Engineer: The target is cyclic pyranopterin monophosphate synthase from Agaricomycetes. An antibody Fv is modelled against a site made of helices, loops and a little strand surface.

Target sequence: MVDVSDKSVTKRTATAIGRIYIPPIAYDLVVSDYPVDNDNAVEDGKTEAKTKALRKGDALTAAQLAAIMGSKKTHDLIPLCHPLPLTKVAVTLTPERDENVSGTHRHSIKCQATVTTEGKTGVEMEALTAVSVGLLTVWDMLKAVAGKEMVIGDIYVSEKSGGRSGDFSLSR

Starting Fv: VH: QITLKESGPTLVKPTQTLTLTCTVSGFELAKHIMHWIRQPPGKALEWLGVIYIMGVIYYNAAFMSRLTITKDNSKNQVVLTMNNMDPVDTATYYCARFDLGTLALDYWGQGTLVTVSS VL: DIQMTQSPSSLSASVGDRVTITCKASQDIDGNLAWYQQKPGKAPKLLIYDASNRFTGVPDRFSGSGYGTDFTFTISSLQPEDIATYFCQQSDALPYTFGQGTKLEIK

In silico complex, binder last:
């Protein structure tokens, strides 16, 4: 655990980005207003339950909430992180489609988390935790449809500001 | 009532291009995944390709160089084009709807028999 | 590609009999299997999806079971209108593949 007793209190922000890569069928489920089978009765309810939770907005909303909650629990998950009072946690999840990949379309959900505190330590770990938990939640919500075809990756800190090291921005 | 109807030529000469149109009604094409499948006489069904809701297309690798699938949501039509037809391509051709709720092909067209011969 | 091996290829049974058809996948497909009925000259009709769920309007005598590689389709009491070819289809991976079918006849 890093000793920060000699550091000044400042406003500190960090932004992290990550992606979950998903097959076209899962992408369609996330971005479309497809009608869940109100008239296609599910005899025992099992298959309807699997797909009903996958409607547009449900998965991304659950992931947003999970990411926000996860950022606040970073010190519980990452042993050398200090507990920090976060003043702002902003999480967005954005569907992405790479239209220029030859022969294969590449689909993903981008999770972006910006975390702010007033304190002595940067919040890059809280931003990374938010993204990680958000993407794990997307995985959980899509696994019935996406099967064995999901990859979480490309998780990194894209911006930070405040503190002695100065501001940092990485475009990817 | 959900219906799918394949239309196009029933006789094609070798080397010619086949174009089949699937016209749908009773549901919004823009919100459904569509597949093309064929059945050669006396043989198992063969999957040809899929067009997803957002327009991604996958083809069966065995036919990939000869196939094009397009759709026009405003006309409720999905079109299959298959180049360089050969007598072995003689089959009944079906369009089918894939349902994300059941993860199955829940409604099929009646099919159209396409014969490839001189 | 995932091969679907279906047996028997044909079956003759009496009205009221229990009929069983099996389908084996060449690799694990979880429960991603559907069963279809196809009458002569007609389009296939979906009967069972996700291995065990009956599609809308399908009578209770039709059922399916299985997970992984081995799947079973059952008609508990055969009716005259059940004369058809039945086939399985996996939806675990593209290309989707189909069993060769079982032609069911009434004695």

Analyst: Every structure here is computed, and every effect reflects a model's assessment of the interface rather than a measurement. H: and L: mark the binder's heavy and light chains, target residues have no prefix, and numbering is sequential along each chain.

Engineer: What do H:I53V in CDR-H2 and H:G101L in CDR-H3 do?

Analyst: The design ranks lower than the start. H:Ile53 lies against Asp28 and Ser32, with a backbone hydrogen bond to Asp28, while H:Gly101 grazes Tyr34, Thr47 and Thr51. The variant cannot be placed reliably, and the effects of shrinking one residue and enlarging the other are inseparable.

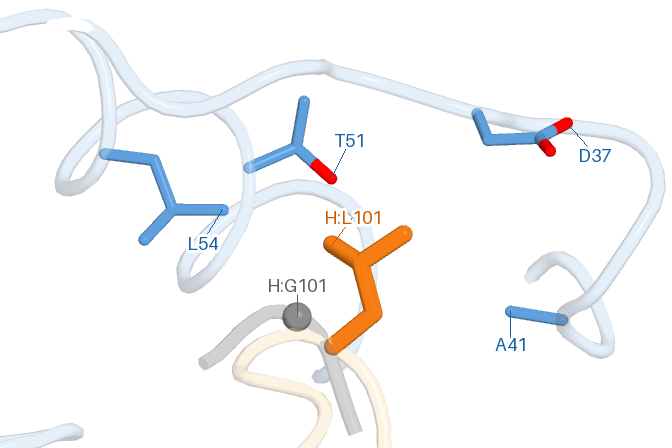
H:G101L near Asp37, Thr51 and Leu54, with the old residue gray, the new one orange and target residues blue. Each close-up shows one of several predicted models, with close polar atoms joined by dashes; the text counts only contacts that most of the models share.

Engineer: And H:L100V with H:L103E, both in CDR-H3?

Analyst: Predicted affinity is far lower. H:Leu100 rests on Ile25 and Tyr34, and H:Leu103 brushes Ile25 and Ala144. No dependable pose emerges, but a shorter reach or a charge beside this nonpolar patch could each be costly.

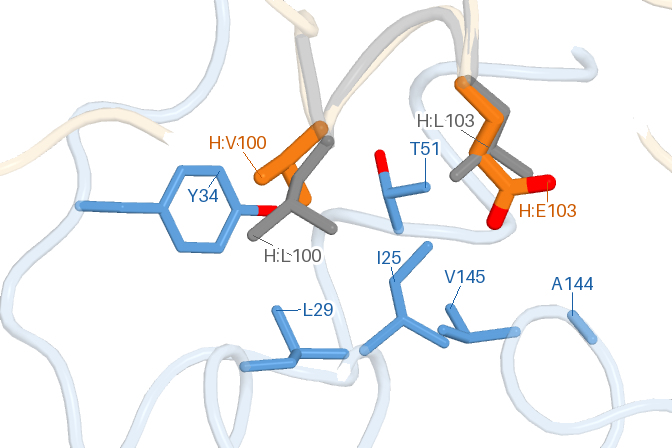
H:L100V and H:L103E with target Ile25, Leu29, Tyr34 and Ala144.

Engineer: How about H:Y52H in CDR-H2 with H:Y107R in CDR-H3?

Analyst: That ranks far lower. H:Tyr52 covers Pro24, Ile25 and Asp28, whereas H:Tyr107 hardly reaches Asn40. This makes the smaller ring at H:52 the likelier cause, though the new contacts are uncertain and neither edit is isolated.

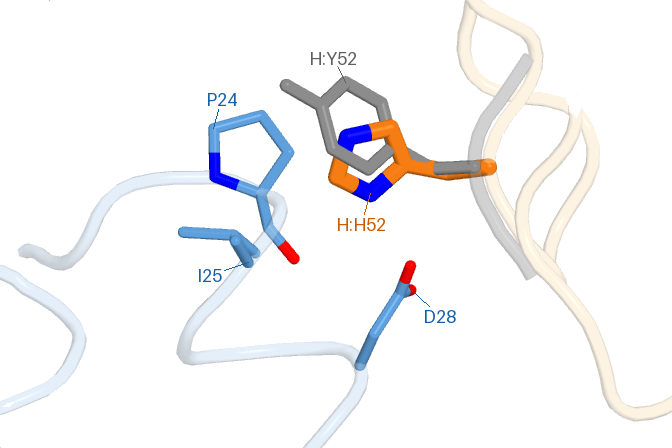
H:Y52H beside target Pro24, Ile25 and Asp28.

Engineer: What comes of H:V56L and H:Y58N in CDR-H2?

Analyst: Much lower predicted affinity. Both original side chains meet Pro24, and H:Val56 also touches His105 and His107. Aromatic rings suit proline, so asparagine may give up useful packing, or leucine may fit poorly. Without a trustworthy pose, both remain inferences.

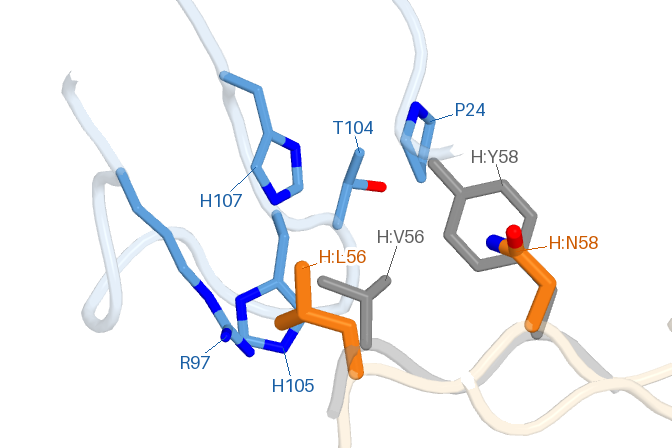
H:V56L and H:Y58N with target Pro24, His105 and His107.

Engineer: What about H:I33N alone, in CDR-H1?

Analyst: It ranks far lower. H:Ile33 only skims Ile25 and Asp28, and the variant has no reliable placement, so contacts do not explain the size of the drop. Perhaps the nonpolar side chain supports the neighbouring binder loops.

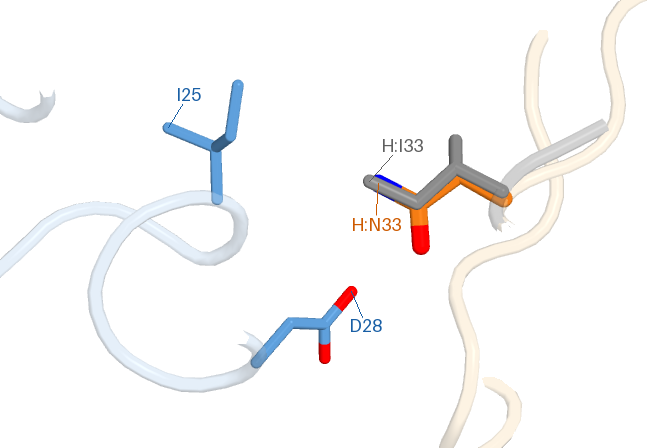
H:I33N near target Ile25 and Asp28.

Engineer: And H:G55S in CDR-H2 with H:Y107L?

Analyst: Predicted affinity is much lower. H:Gly55 has just a glancing contact with Arg97, as H:Tyr107 does with Asn40, and the new arrangement is unresolved. Glycine may permit a turn that serine strains, but either edit could be responsible.

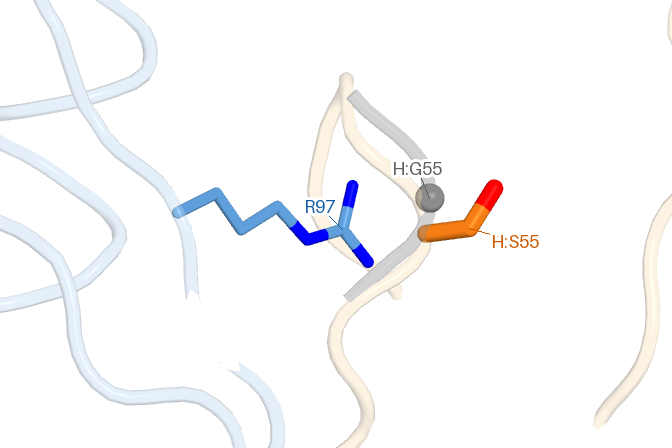
H:G55S beside target Arg97.

Engineer: How do H:F98M and H:G101H fare in CDR-H3?

Analyst: Together they rank far lower. H:Phe98 presses on Ile25, while H:Gly101 makes little contact. Flexible methionine may replace the ring poorly, or histidine may disturb the loop; there is no credible pose to decide from.

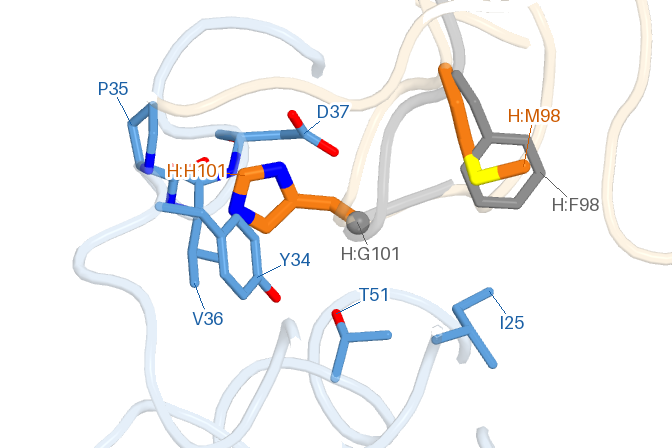
H:F98M and H:G101H with target Ile25, Tyr34 and Thr51.

Engineer: What does H:Y52K do by itself?

Analyst: It gives far lower predicted affinity, so the start remains the running best. Lysine's contacts cannot be assigned, but a flexible, charged chain probably cannot replace tyrosine's broad face over Pro24 and Ile25, even with acidic Asp28 nearby.

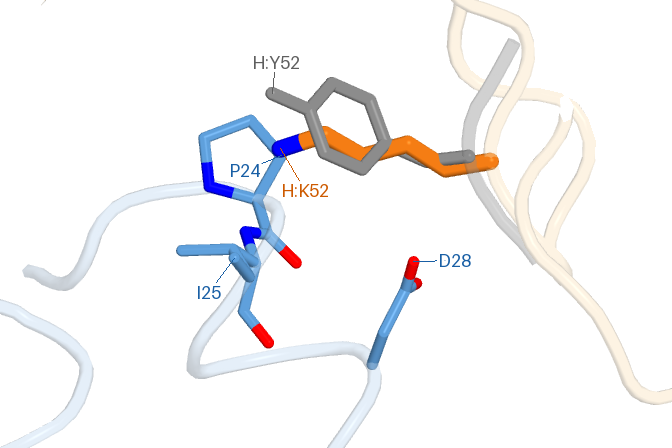
H:Y52K with target Pro24, Ile25 and Asp28.

Engineer: And H:G101R with L:N32K in CDR-L1?

Analyst: This design ranks higher and becomes the running best. H:Arg101 lies against Tyr34, Val36 and Thr51, where glycine offered little. L:Asn32 had no consistent contact, while the longer L:Lys32 just reaches Ala144 and Val145. The pose shifts, and L:Asp50 loses its hydrogen bond to Thr47. Added reach on either chain might account for the gain.

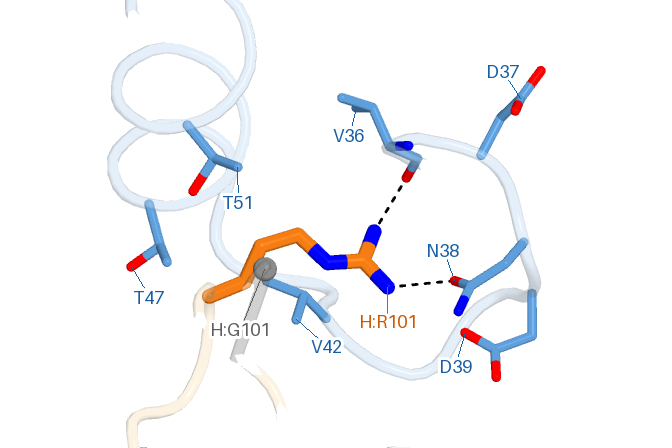
H:G101R among target Val36, Asp37, Thr47 and Thr51.

Engineer: On that background, what does H:V56L do?

Analyst: Predicted affinity is lower, so valine stays. H:Val56 touches Pro24 and His107; leucine keeps His107 but trades Pro24 for Arg97, and the backbone hydrogen bond from H:Met54 to Arg97 disappears. The extra length seems to disrupt this corner.

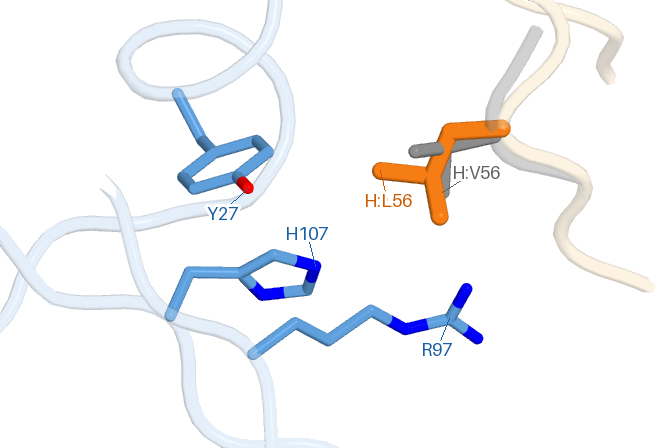
H:V56L with target Tyr27, Arg97 and His107.

Engineer: What about H:H32F in CDR-H1 with H:R101G?

Analyst: The pair ranks higher and is carried forward as the running best. H:Phe32 sits on Pro35 as histidine did, and its less polar ring may suit proline better. The restored glycine gives up arginine's contacts, the pose moves, and H:Leu100 loses touch with Leu29. Arginine thus appears dispensable with H:Phe32 and L:Lys32 present, though neither edit can be credited alone.

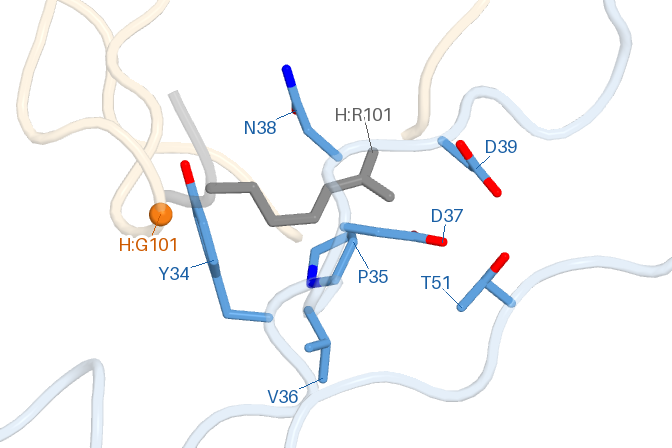
H:R101G near target Tyr34, Val36 and Thr51.

Engineer: And H:Y52P with L:D28G in CDR-L1?

Analyst: Predicted affinity is far lower than for the running best. Beforehand, H:Tyr52 covers Pro24, Ile25 and Asp28, and L:Asp28 makes a backbone hydrogen bond to Lys148; afterwards, the placement is uncertain. Proline removes the aromatic ring and constrains the backbone. The drop fits the other replacements of this tyrosine, although the light-chain edit may contribute.

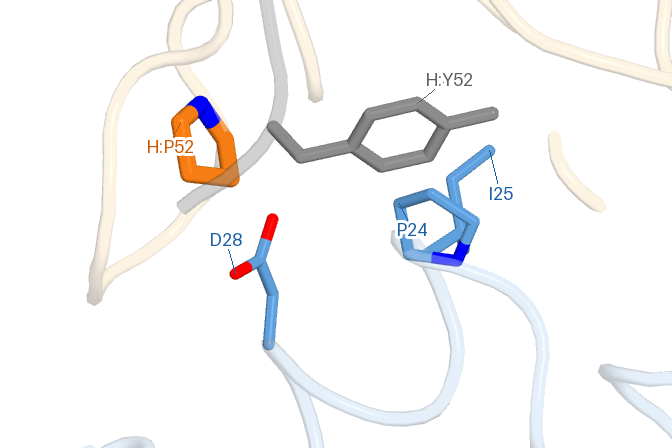
H:Y52P beside target Pro24, Ile25 and Asp28.

Engineer: How does H:V56T fare?

Analyst: It ranks higher, making it the running best. Threonine has valine's branched shape, keeps Pro24 and His107, and adds a hydrogen bond to His107, though the His105 contact goes. Elsewhere, H:Leu100 regains Leu29, and both it and H:Gly101 form backbone hydrogen bonds to Thr51. Compared with leucine, this suggests a compact site that rewards a hydroxyl.

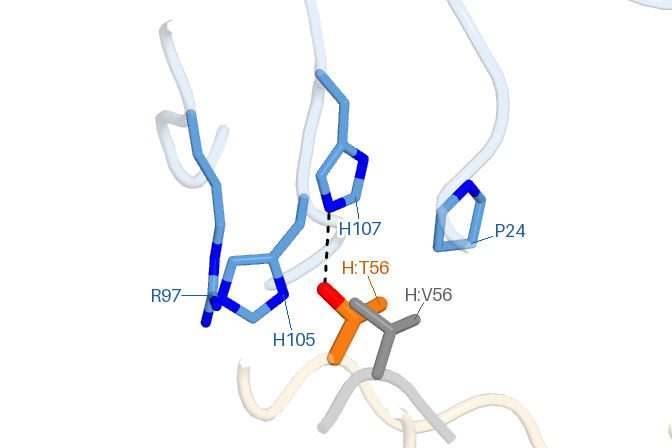
H:V56T with target Pro24, His105 and His107.

Engineer: What happens with H:F32Y and H:I53K?

Analyst: The design ranks far lower. H:Phe32 meets Pro35 and H:Ile53 fits against Asp28 and Ser32, but their replacements cannot be positioned with confidence. Lysine may lose isoleucine's snug fit, or the added hydroxyl may interfere near Pro35.

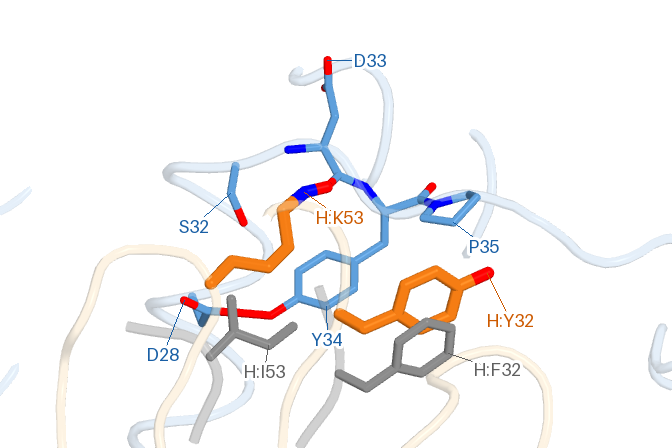
H:F32Y and H:I53K with target Asp28, Ser32 and Pro35.

Engineer: And H:F32Y with H:M54S in CDR-H2?

Analyst: Predicted affinity is about unchanged, and the running best stays. H:Tyr32 retains Pro35. H:Ser54 keeps methionine's Tyr27 contact and backbone bond to Asp28, but loses Val31, Ser32 and the bond to Arg97. H:Thr56 gains a hydrogen bond to Arg97, perhaps compensating, while H:Leu103 and L:Asp50 lose Thr47. Tolerance of tyrosine here points to H:I53K as the likelier problem in the previous design.

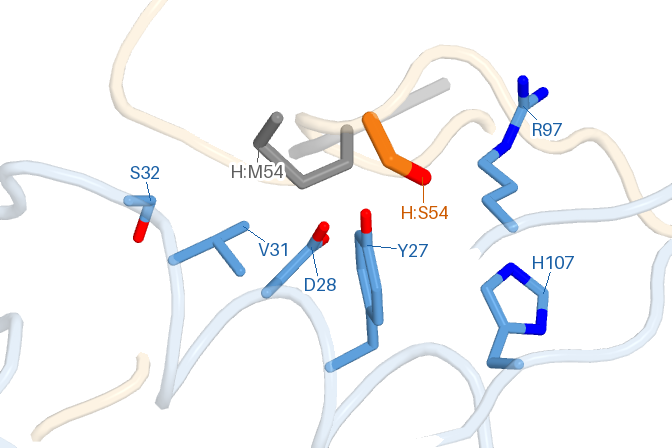
H:M54S among target Tyr27, Asp28, Val31 and Arg97.

Engineer: Which design is best overall?

Analyst: The one carrying H:H32F, H:V56T and L:N32K. It ranks far higher than the start, with moderate confidence in its predicted interface.

Its sequence: VH: QITLKESGPTLVKPTQTLTLTCTVSGFELAKFIMHWIRQPPGKALEWLGVIYIMGTIYYNAAFMSRLTITKDNSKNQVVLTMNNMDPVDTATYYCARFDLGTLALDYWGQGTLVTVSS VL: DIQMTQSPSSLSASVGDRVTITCKASQDIDGKLAWYQQKPGKAPKLLIYDASNRFTGVPDRFSGSGYGTDFTFTISSLQPEDIATYFCQQSDALPYTFGQGTKLEIK

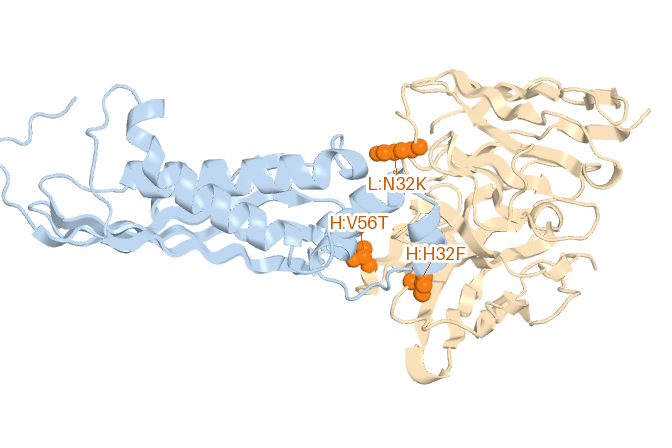
The whole final complex, with the target pale blue, the binder pale orange and side chains that differ from the start as orange spheres.

Engineer: What does this target want from a binder?

Analyst: The predictions favor aromatic and nonpolar cover over Pro24 and Ile25, most clearly from H:Tyr52, alongside H:Tyr58, H:Phe98 and H:Leu100. They also favor an aromatic ring at H:32 against Pro35, isoleucine at H:33 and H:53, and compact threonine at H:56 beside His107. Backbone hydrogen bonds tie H:53 and H:54 to Asp28, and H:100 and H:101 to Thr51; the side chain at H:54 seems more negotiable. On the light chain, L:Lys32 bonds to the backbone of Ala144 and Val145, L:Asp50 bonds to Thr47, and L:Asp92 forms a salt bridge with Lys148.

The predictions disfavor replacing H:Tyr52, asparagine at H:33 and leucine at H:56. Charge at H:53 or H:103 and loss of H:Gly55 or H:Tyr107 also look risky, though that evidence comes only from paired edits.